# Shaping a minibinder against FlbT

The target is FlbT, a bacterial flagellum biosynthesis protein. Its site is a helical surface that mixes hydrophobic and polar side chains.

Target sequence: MPLSLTLRPNERLVVNGCAIRNSNRRHTILIESRADVVRSSDLLEESSANTPVTRVYFKIQTALIYAKMRDDLVPLIQRGLAELATVFGGASLSAIFEAANYVSQANYYMALAELRPVIEHEAKLLEKIAHKTGEDAGSIPSEAAGIAAE

Starting binder sequence: GMTPKEEFKENYRKAFAMLERSEKEGEEVDKALKNFLLGLLRLDAKMYEVGDEEFSKAYNEAKSIAISAKKEGNLEKALKAGREFLKVVNSSN

Structure prediction before any mutation:
């Protein structure tokens, strides 16, 4: 049951919505009871929120960490998820419906978890498009992601 | 004009009526449920404006059942949950 986490210098994580930044040294901590943990590998930097799915993900992440921003963010998140649902299909569409339901329940932790595979799917599609076109990288990713809806 | 709650209720009636029409016309189950859930998803931001916690909880429960119904391919499950929430829509004023 206890979770042992070894944190790199300056590593960030979120525990039950509480954002924690490690000091400039390596530390190991033990979380002794059940907690919702988001490791740094699942925390998106604002500069990386540059695709339709990652922009919604970052808003949800912000709502998880900063409760006072939820009134402003939740309507934007719900509209963003509705837009994503028009351009994805299959398992990604199911994950988007689940994420929207979790957002409605103020369960931002699970909403993030649902969207991670969608981010991966989007990234693979964008990689394929960049490979094929070679040069046409940025301005059409949302339409390209929609075409991935089988 | 209409309040956010009144707008939500009217749009829900329309979305659910479309699901009922899809059943009557024999539309493919996955497509019917996809379209219904898309309709509900567009209403989620409007529910946030409604500000009625009890009404919102009833909606979220019905939506959870509809999502599960789509995963199962079970149109009747979604119709049953949708009718139950429609009773709430029609009695909540």
């Amino acid at each position: 049951m206890p979770l042992s986490l070894t944190l790199r210098p300056n590593e960030r994580l979120v525990v039950n919505g509480c954002a924690i930044r490690n000091s400039n040294r390596r530390h190991t901590i033990l979380i002794e009871s059940r907690a919702d943990v988001v490791r740094s590998s699942d925390l998106l930097e604002e500069s990386s929120a540059n695709t339709p799915v990652t922009r919604v993900y970052f808003k949800i992440q912000t709502a998880l960490i900063y409760a006072k921003m939820r009134d402003d963010l939740v309507p934007l998140i719900q509209r963003g998820l509705a837009e994503l649902a028009t351009v994805f299909g299959g398992a990604s569409l199911s994950a988007i419906f689940e994420a929207a339901n979790y957002v409605s329940q103020a369960n931002y932790y699970m909403a993030l978890a649902e969207l991670r595979p969608v981010i991966e799917h989007e990234a693979k599609l964008l990689e394929k498009i960049a490979h094929k076109t070679g040069e046409d990288a940025g301005s059409i990713p949302s339409e390209a992601a929609g075409i991935a809806a089988e | 004009g209409m309040t956010p709650k009144e707008e939500f209720k009217e749009n829900y009636r329309k979305a659910f009526a479309m699901l009922e029409r899809s059943e009557k016309e024999g539309e493919e189950v996955d497509k019917a449920l996809k379209n219904f859930l898309l309709g509900l998803l567009r209403l989620d931001a409007k529910m946030y404006e409604v500000g009625d916690e009890e009404f919102s909880k009833a909606y979220n429960e019905a939506k959870s059942i509809a999502i599960s119904a789509k995963k199962e391919g079970n149109l009747e499950k979604a119709l049953k949950a949708g009718r139950e929430f429609l009773k709430v829509v029609n009695s909540s004023n």

The 93-residue minibinder uses helices 2 and 3 to cover a region that includes target Gln78, Ala82, Phe97 and Asn101. All structures and binding outcomes here are computed, not measured. Each mutant is made from, and compared with, the best design so far, called the baseline.

## 1. Asp44Gln

Binder Asp44, in helix 2, rests against target Gln78. With glutamine here, the design is predicted to underperform the baseline, which stays.

Gln44 keeps that contact, binder Ala45 joins it, and binder Lys63 leaves target Asn101. These shifts explain little, though the longer side chain may fit less comfortably.

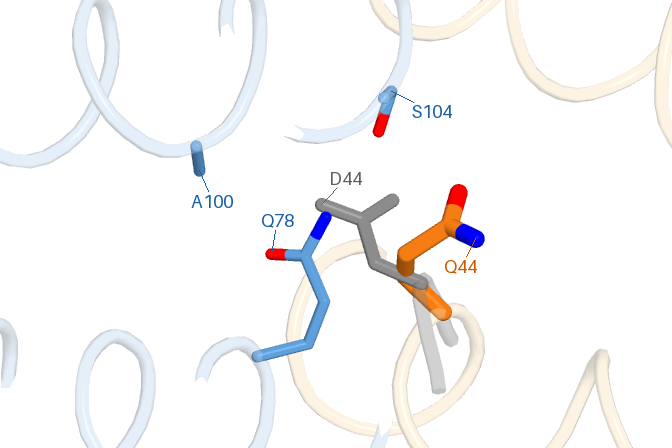
Asp44Gln, with the old side chain gray, the new one orange, and target Gln78, Ala100 and Ser104 blue. The close-ups each come from a single predicted structure, whose polar contacts are dashed; the text counts only contacts that most of the models share.

## 2. Ala45Glu and Ser64His

Binder Ala45 (helix 2) grazes target Pro75, Gln78 and Arg79, while binder Ser64 (helix 3) hydrogen-bonds to target Asn101. Following both changes, predicted binding is greatly impaired, and neither is kept.

No reliable pose emerges. Either small residue may occupy a space too tight for its replacement.

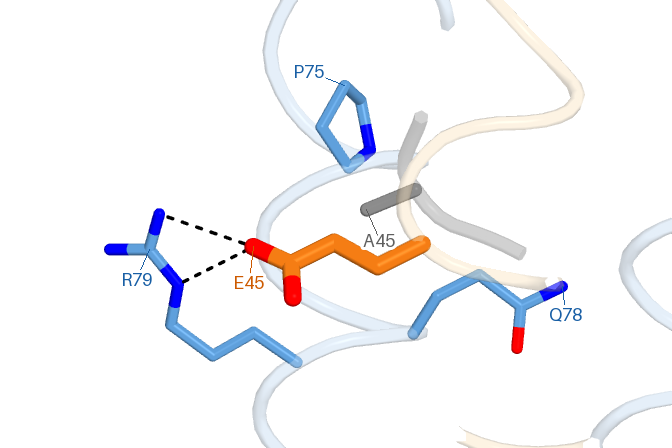
Ala45Glu beside target Pro75, Gln78 and Arg79.

## 3. Leu38Trp and Glu49Tyr

In binder helix 2, Leu38 lies against target Ala85 and Phe97, while Glu49 has no steady partner. If both become aromatic, binding is expected to weaken sharply, so the baseline stands.

The binder cannot be placed with confidence. Crowding by tryptophan is plausible, but the tyrosine could also contribute.

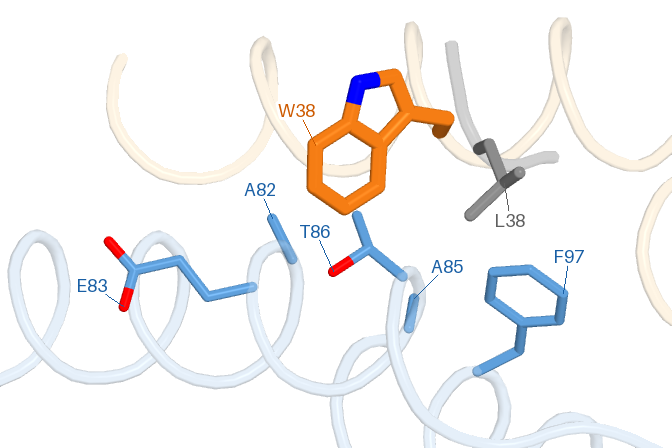
Leu38Trp with target Ala82, Ala85, Thr86 and Phe97.

## 4. Lys63Gln

Binder Lys63, in helix 3, touches target Asn101 and hydrogen-bonds to target Ser104. The glutamine mutant roughly matches the baseline in predicted binding and is not adopted.

Gln63 hydrogen-bonds to target Asn101, as does the backbone of binder Asn60, while binder Ser64 loses its bond there. The polar exchanges may simply cancel.

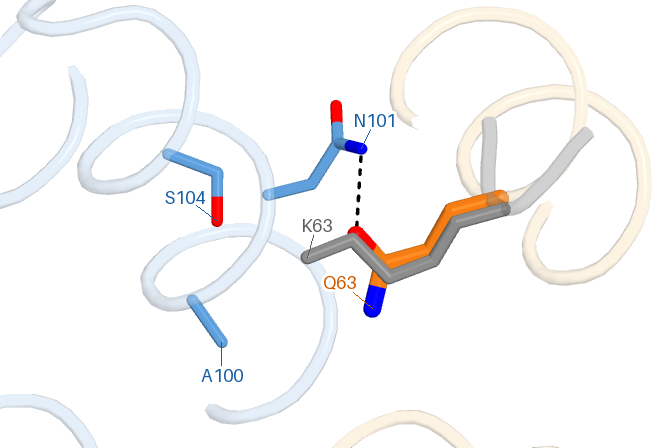
Lys63Gln near target Ala100, Asn101 and Ser104.

## 5. Ser64His and Ile67Asn

In binder helix 3, Ser64 bonds to target Asn101, and Ile67 covers target Phe97, Glu98 and Asn101. After these changes, the modelled complex binds far more weakly, and both are discarded.

Both new residues only skim the target. Polar asparagine probably covers the Phe97 ring poorly, although His64, shared with mutant 2, is also suspect.

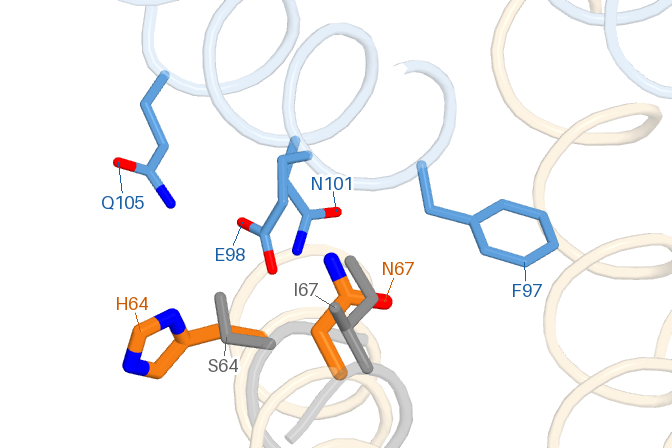
Ile67Asn and Ser64His with target Phe97, Glu98, Asn101 and Gln105.

## 6. Lys46Ile and Lys63Ser

Binder Lys46 (helix 2) makes no lasting target contact, whereas binder Lys63 reaches target Asn101 and Ser104. If both are replaced, predicted binding stays about the same, and the baseline remains.

Ile46 is likewise unengaged, and Ser63 hardly reaches target Asn101. Several other contacts lapse, but binder Asn60 gains hydrogen bonds to target Asn101 and Ser104, perhaps compensating.

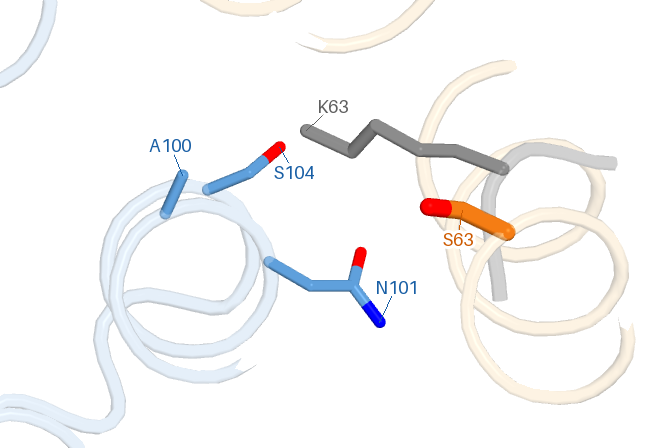
Lys63Ser near target Ala100, Asn101 and Ser104.

## 7. Lys70Arg

Binder Lys70, in helix 3, leans on target Phe97. The arginine mutant is predicted to outperform the baseline and replaces it.

Arg70 only brushes target Ser94 and Phe97, while binder Ser64 gains a hydrogen bond to target Gln105. Arginine keeps the positive charge and offers more hydrogen-bond donors, but its contacts here do not explain the gain.

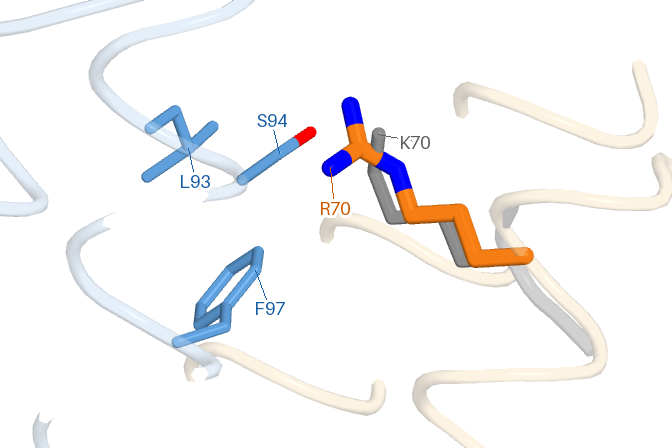
Lys70Arg beside target Leu93, Ser94 and Phe97.

## 8. Lys34Trp and Asn60Leu

Binder Lys34 (helix 2) contacts target Leu93, and binder Asn60 (helix 3) hydrogen-bonds to the backbone of target Ser104. Following these changes, computed binding is impaired, so both are dropped.

Trp34 meets target Phe97 instead, while binder Leu41 loses that ring. Leu60 has no polar side chain to replace the amide's bond. Either disturbance could be responsible.

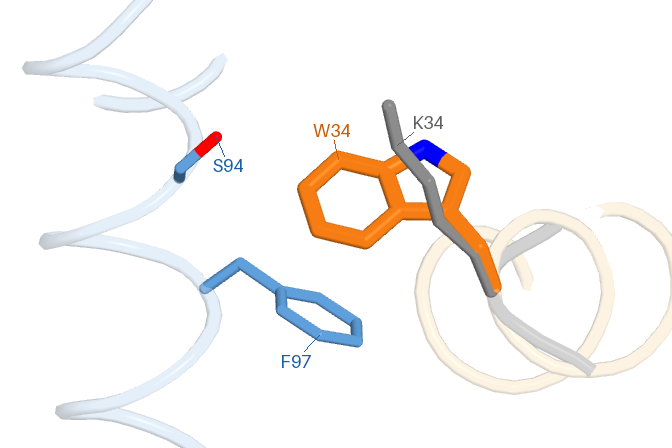
Lys34Trp with target Ser94 and Phe97, the old binder laid onto the new pose.

## 9. Lys63Phe and Ile67Val

Binder Lys63 meets target Asn101 and Ser104. One turn along, binder Ile67 touches target Phe97, Glu98 and Asn101. If both changes are introduced, binding is expected to improve, making this the new baseline.

Phe63 sits against target Ala100 and Asn101, and Val67 retains Phe97 and Glu98. Binder Leu38 shifts to target Ala82 and Thr86, and binder Tyr48 loses its hydrogen bond to target Asp71. The new ring may bury more nonpolar surface, but neither change is tested alone.

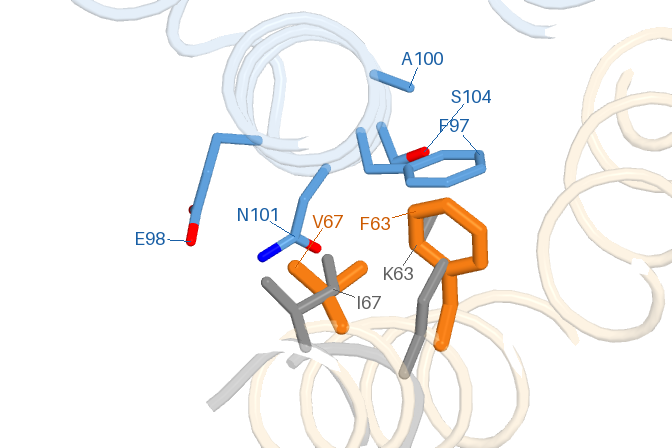
Lys63Phe and Ile67Val with target Phe97, Glu98, Ala100 and Asn101.

## 10. Tyr48Phe and Arg70Lys

Binder Tyr48 (helix 2) rests on target Asp71 and Pro75. Binder Arg70 now contacts target Leu93 and Phe97 and hydrogen-bonds to target Ser94. This mutant is predicted to fall far below the baseline and is set aside.

Phe48 keeps only Pro75, and Lys70 only Phe97. Reversing the arginine change probably costs something, given mutant 7, and removing the tyrosine hydroxyl may add to that.

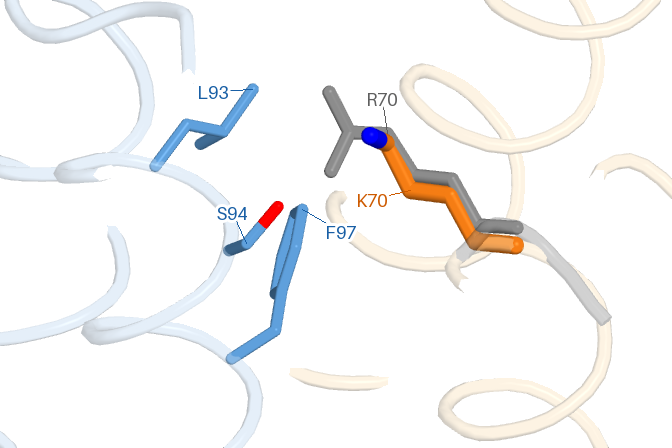
Arg70Lys beside target Leu93, Ser94 and Phe97.

## 11. Asp44Asn and Met47Ile

Binder Asp44 now hydrogen-bonds to target Gln78 and Ser104, while its helix 2 neighbour Met47 has no steady target contact. Following both changes, the complex shows improved predicted binding, and both carry forward.

Asn44 touches Gln78 without those bonds, Ile47 remains unengaged, and binder Leu38 returns to target Ala85 and Phe97. The contacts offer no clear explanation. A neutral amide may be cheaper to bury than a charge, or isoleucine may adjust the binder's own packing.

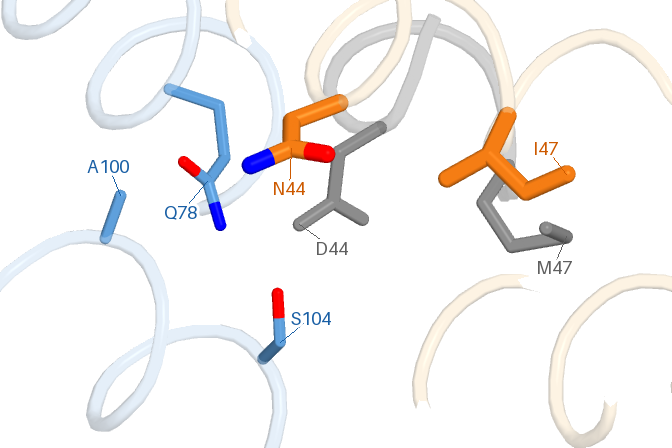
Asp44Asn and Met47Ile with target Gln78, Ala100 and Ser104.

## 12. Phe63Tyr

Binder Phe63 lies against target Ala100 and Asn101. If tyrosine is introduced, binding is expected to stay about the same, so phenylalanine remains.

Tyr63 keeps both contacts and hydrogen-bonds to the backbone of target Phe97, while binder Arg70 loses Phe97 and binder Lys34 gains it. The new bond may merely repay the cost of taking the hydroxyl out of water.

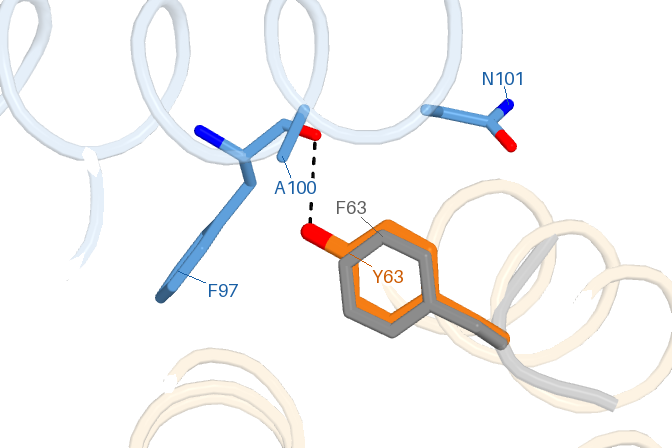
Phe63Tyr near target Phe97, Ala100 and Asn101.

## 13. Leu41Trp and Phe63Trp

Binder Leu41 (helix 2) nestles among target Leu81, Ala82 and Phe97, and binder Phe63 covers target Ala100 and Asn101. The double tryptophan mutant is predicted to underperform by a wide margin, leaving the baseline in place.

There is no dependable pose to inspect. One or both indole rings are probably too bulky.

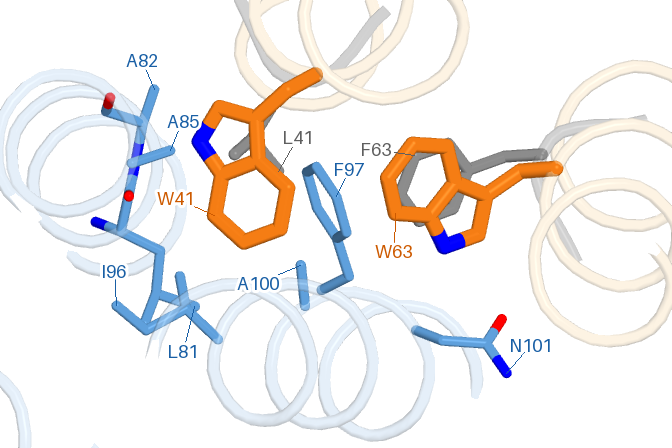
Leu41Trp and Phe63Trp among target Leu81, Ala82, Phe97, Ala100 and Asn101.

## 14. Tyr48Ala and Phe63Ile

Binder Tyr48 now touches target Val74 and Pro75, and binder Phe63 still meets target Ala100 and Asn101. After both rings are replaced, modelled binding weakens, and the mutant is dropped.

Ala48 loses steady contact, and Ile63 scarcely reaches Asn101. Lost packing at either position likely outweighs gains elsewhere, including a hydrogen bond from binder Asn44 to target Gln78.

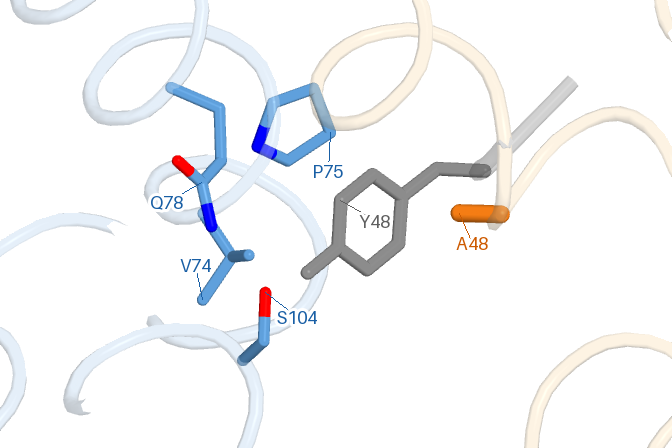
Tyr48Ala with target Val74, Pro75, Gln78 and Ser104.

## 15. Leu41Phe and Ala45Leu

Binder Leu41 contacts target Leu81, Ala82 and Phe97, while binder Ala45 sits against target Gln78 and Arg79. If both are enlarged, binding is predicted to weaken greatly, so neither change is kept.

The old contacts persist, and Phe41 adds target Ala85 and Ala100. Contacts alone do not explain the loss, but extra bulk may strain the fit.

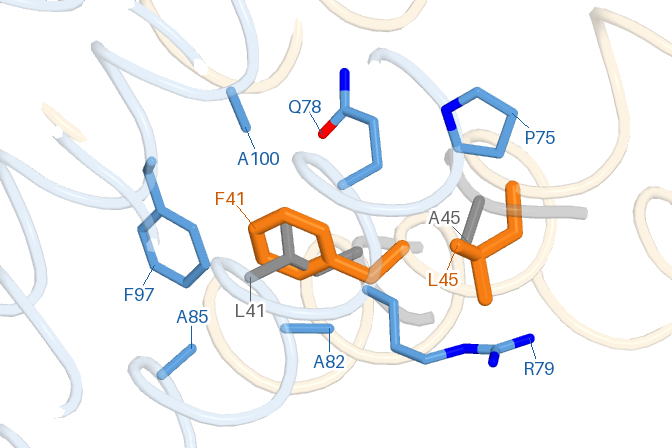
Leu41Phe and Ala45Leu with target Gln78, Arg79, Ala82, Ala85, Phe97 and Ala100.

## What FlbT wants from a binder

The best design is mutant 11, which carries Asp44Asn, Met47Ile, Lys63Phe, Ile67Val and Lys70Arg. Its interface is confidently modelled, and its predicted binding is far better than that of the starting design.

Final binder sequence: GMTPKEEFKENYRKAFAMLERSEKEGEEVDKALKNFLLGLLRLNAKIYEVGDEEFSKAYNEAFSIAVSARKEGNLEKALKAGREFLKVVNSSN

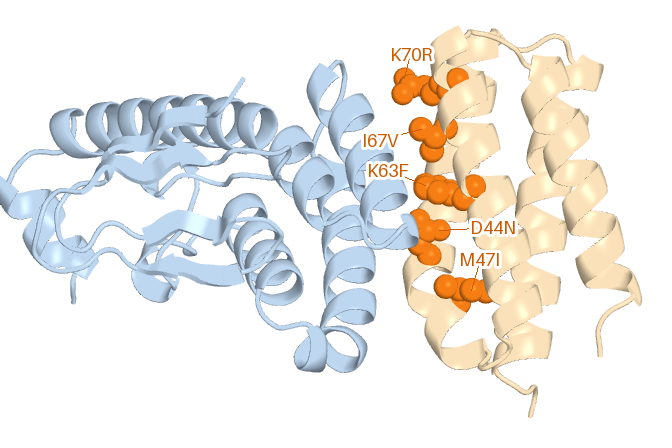
The final complex, with the target pale blue, the binder pale orange, and side chains that differ from the start as orange spheres.

The predictions favor moderately sized aliphatic side chains around target Phe97, supplied by binder Leu37, Leu38, Leu41 and Val67. Aromatic rings flank them: binder Tyr48 over target Val74 and Pro75, and phenylalanine or tyrosine at binder position 63 over target Ala100 and Asn101.

Among polar residues, they favor arginine over lysine at binder position 70, near target Ser94. This is the only improvement traced to a single change. The best design also pairs binder Asn44 with target Gln78, binder Ser64 with target Asn101, and binder Lys71 with target Glu98 in a salt bridge.

The predictions disfavor glutamine at binder position 44. Less certainly, because these changes come in pairs, they warn against added bulk at 38, 41, 45 or 64, a polar residue at 67, trimming Tyr48, and hydrophobic replacements at 34 and 60. Overall, they favor a close fit over larger side chains or extra hydrogen bonds.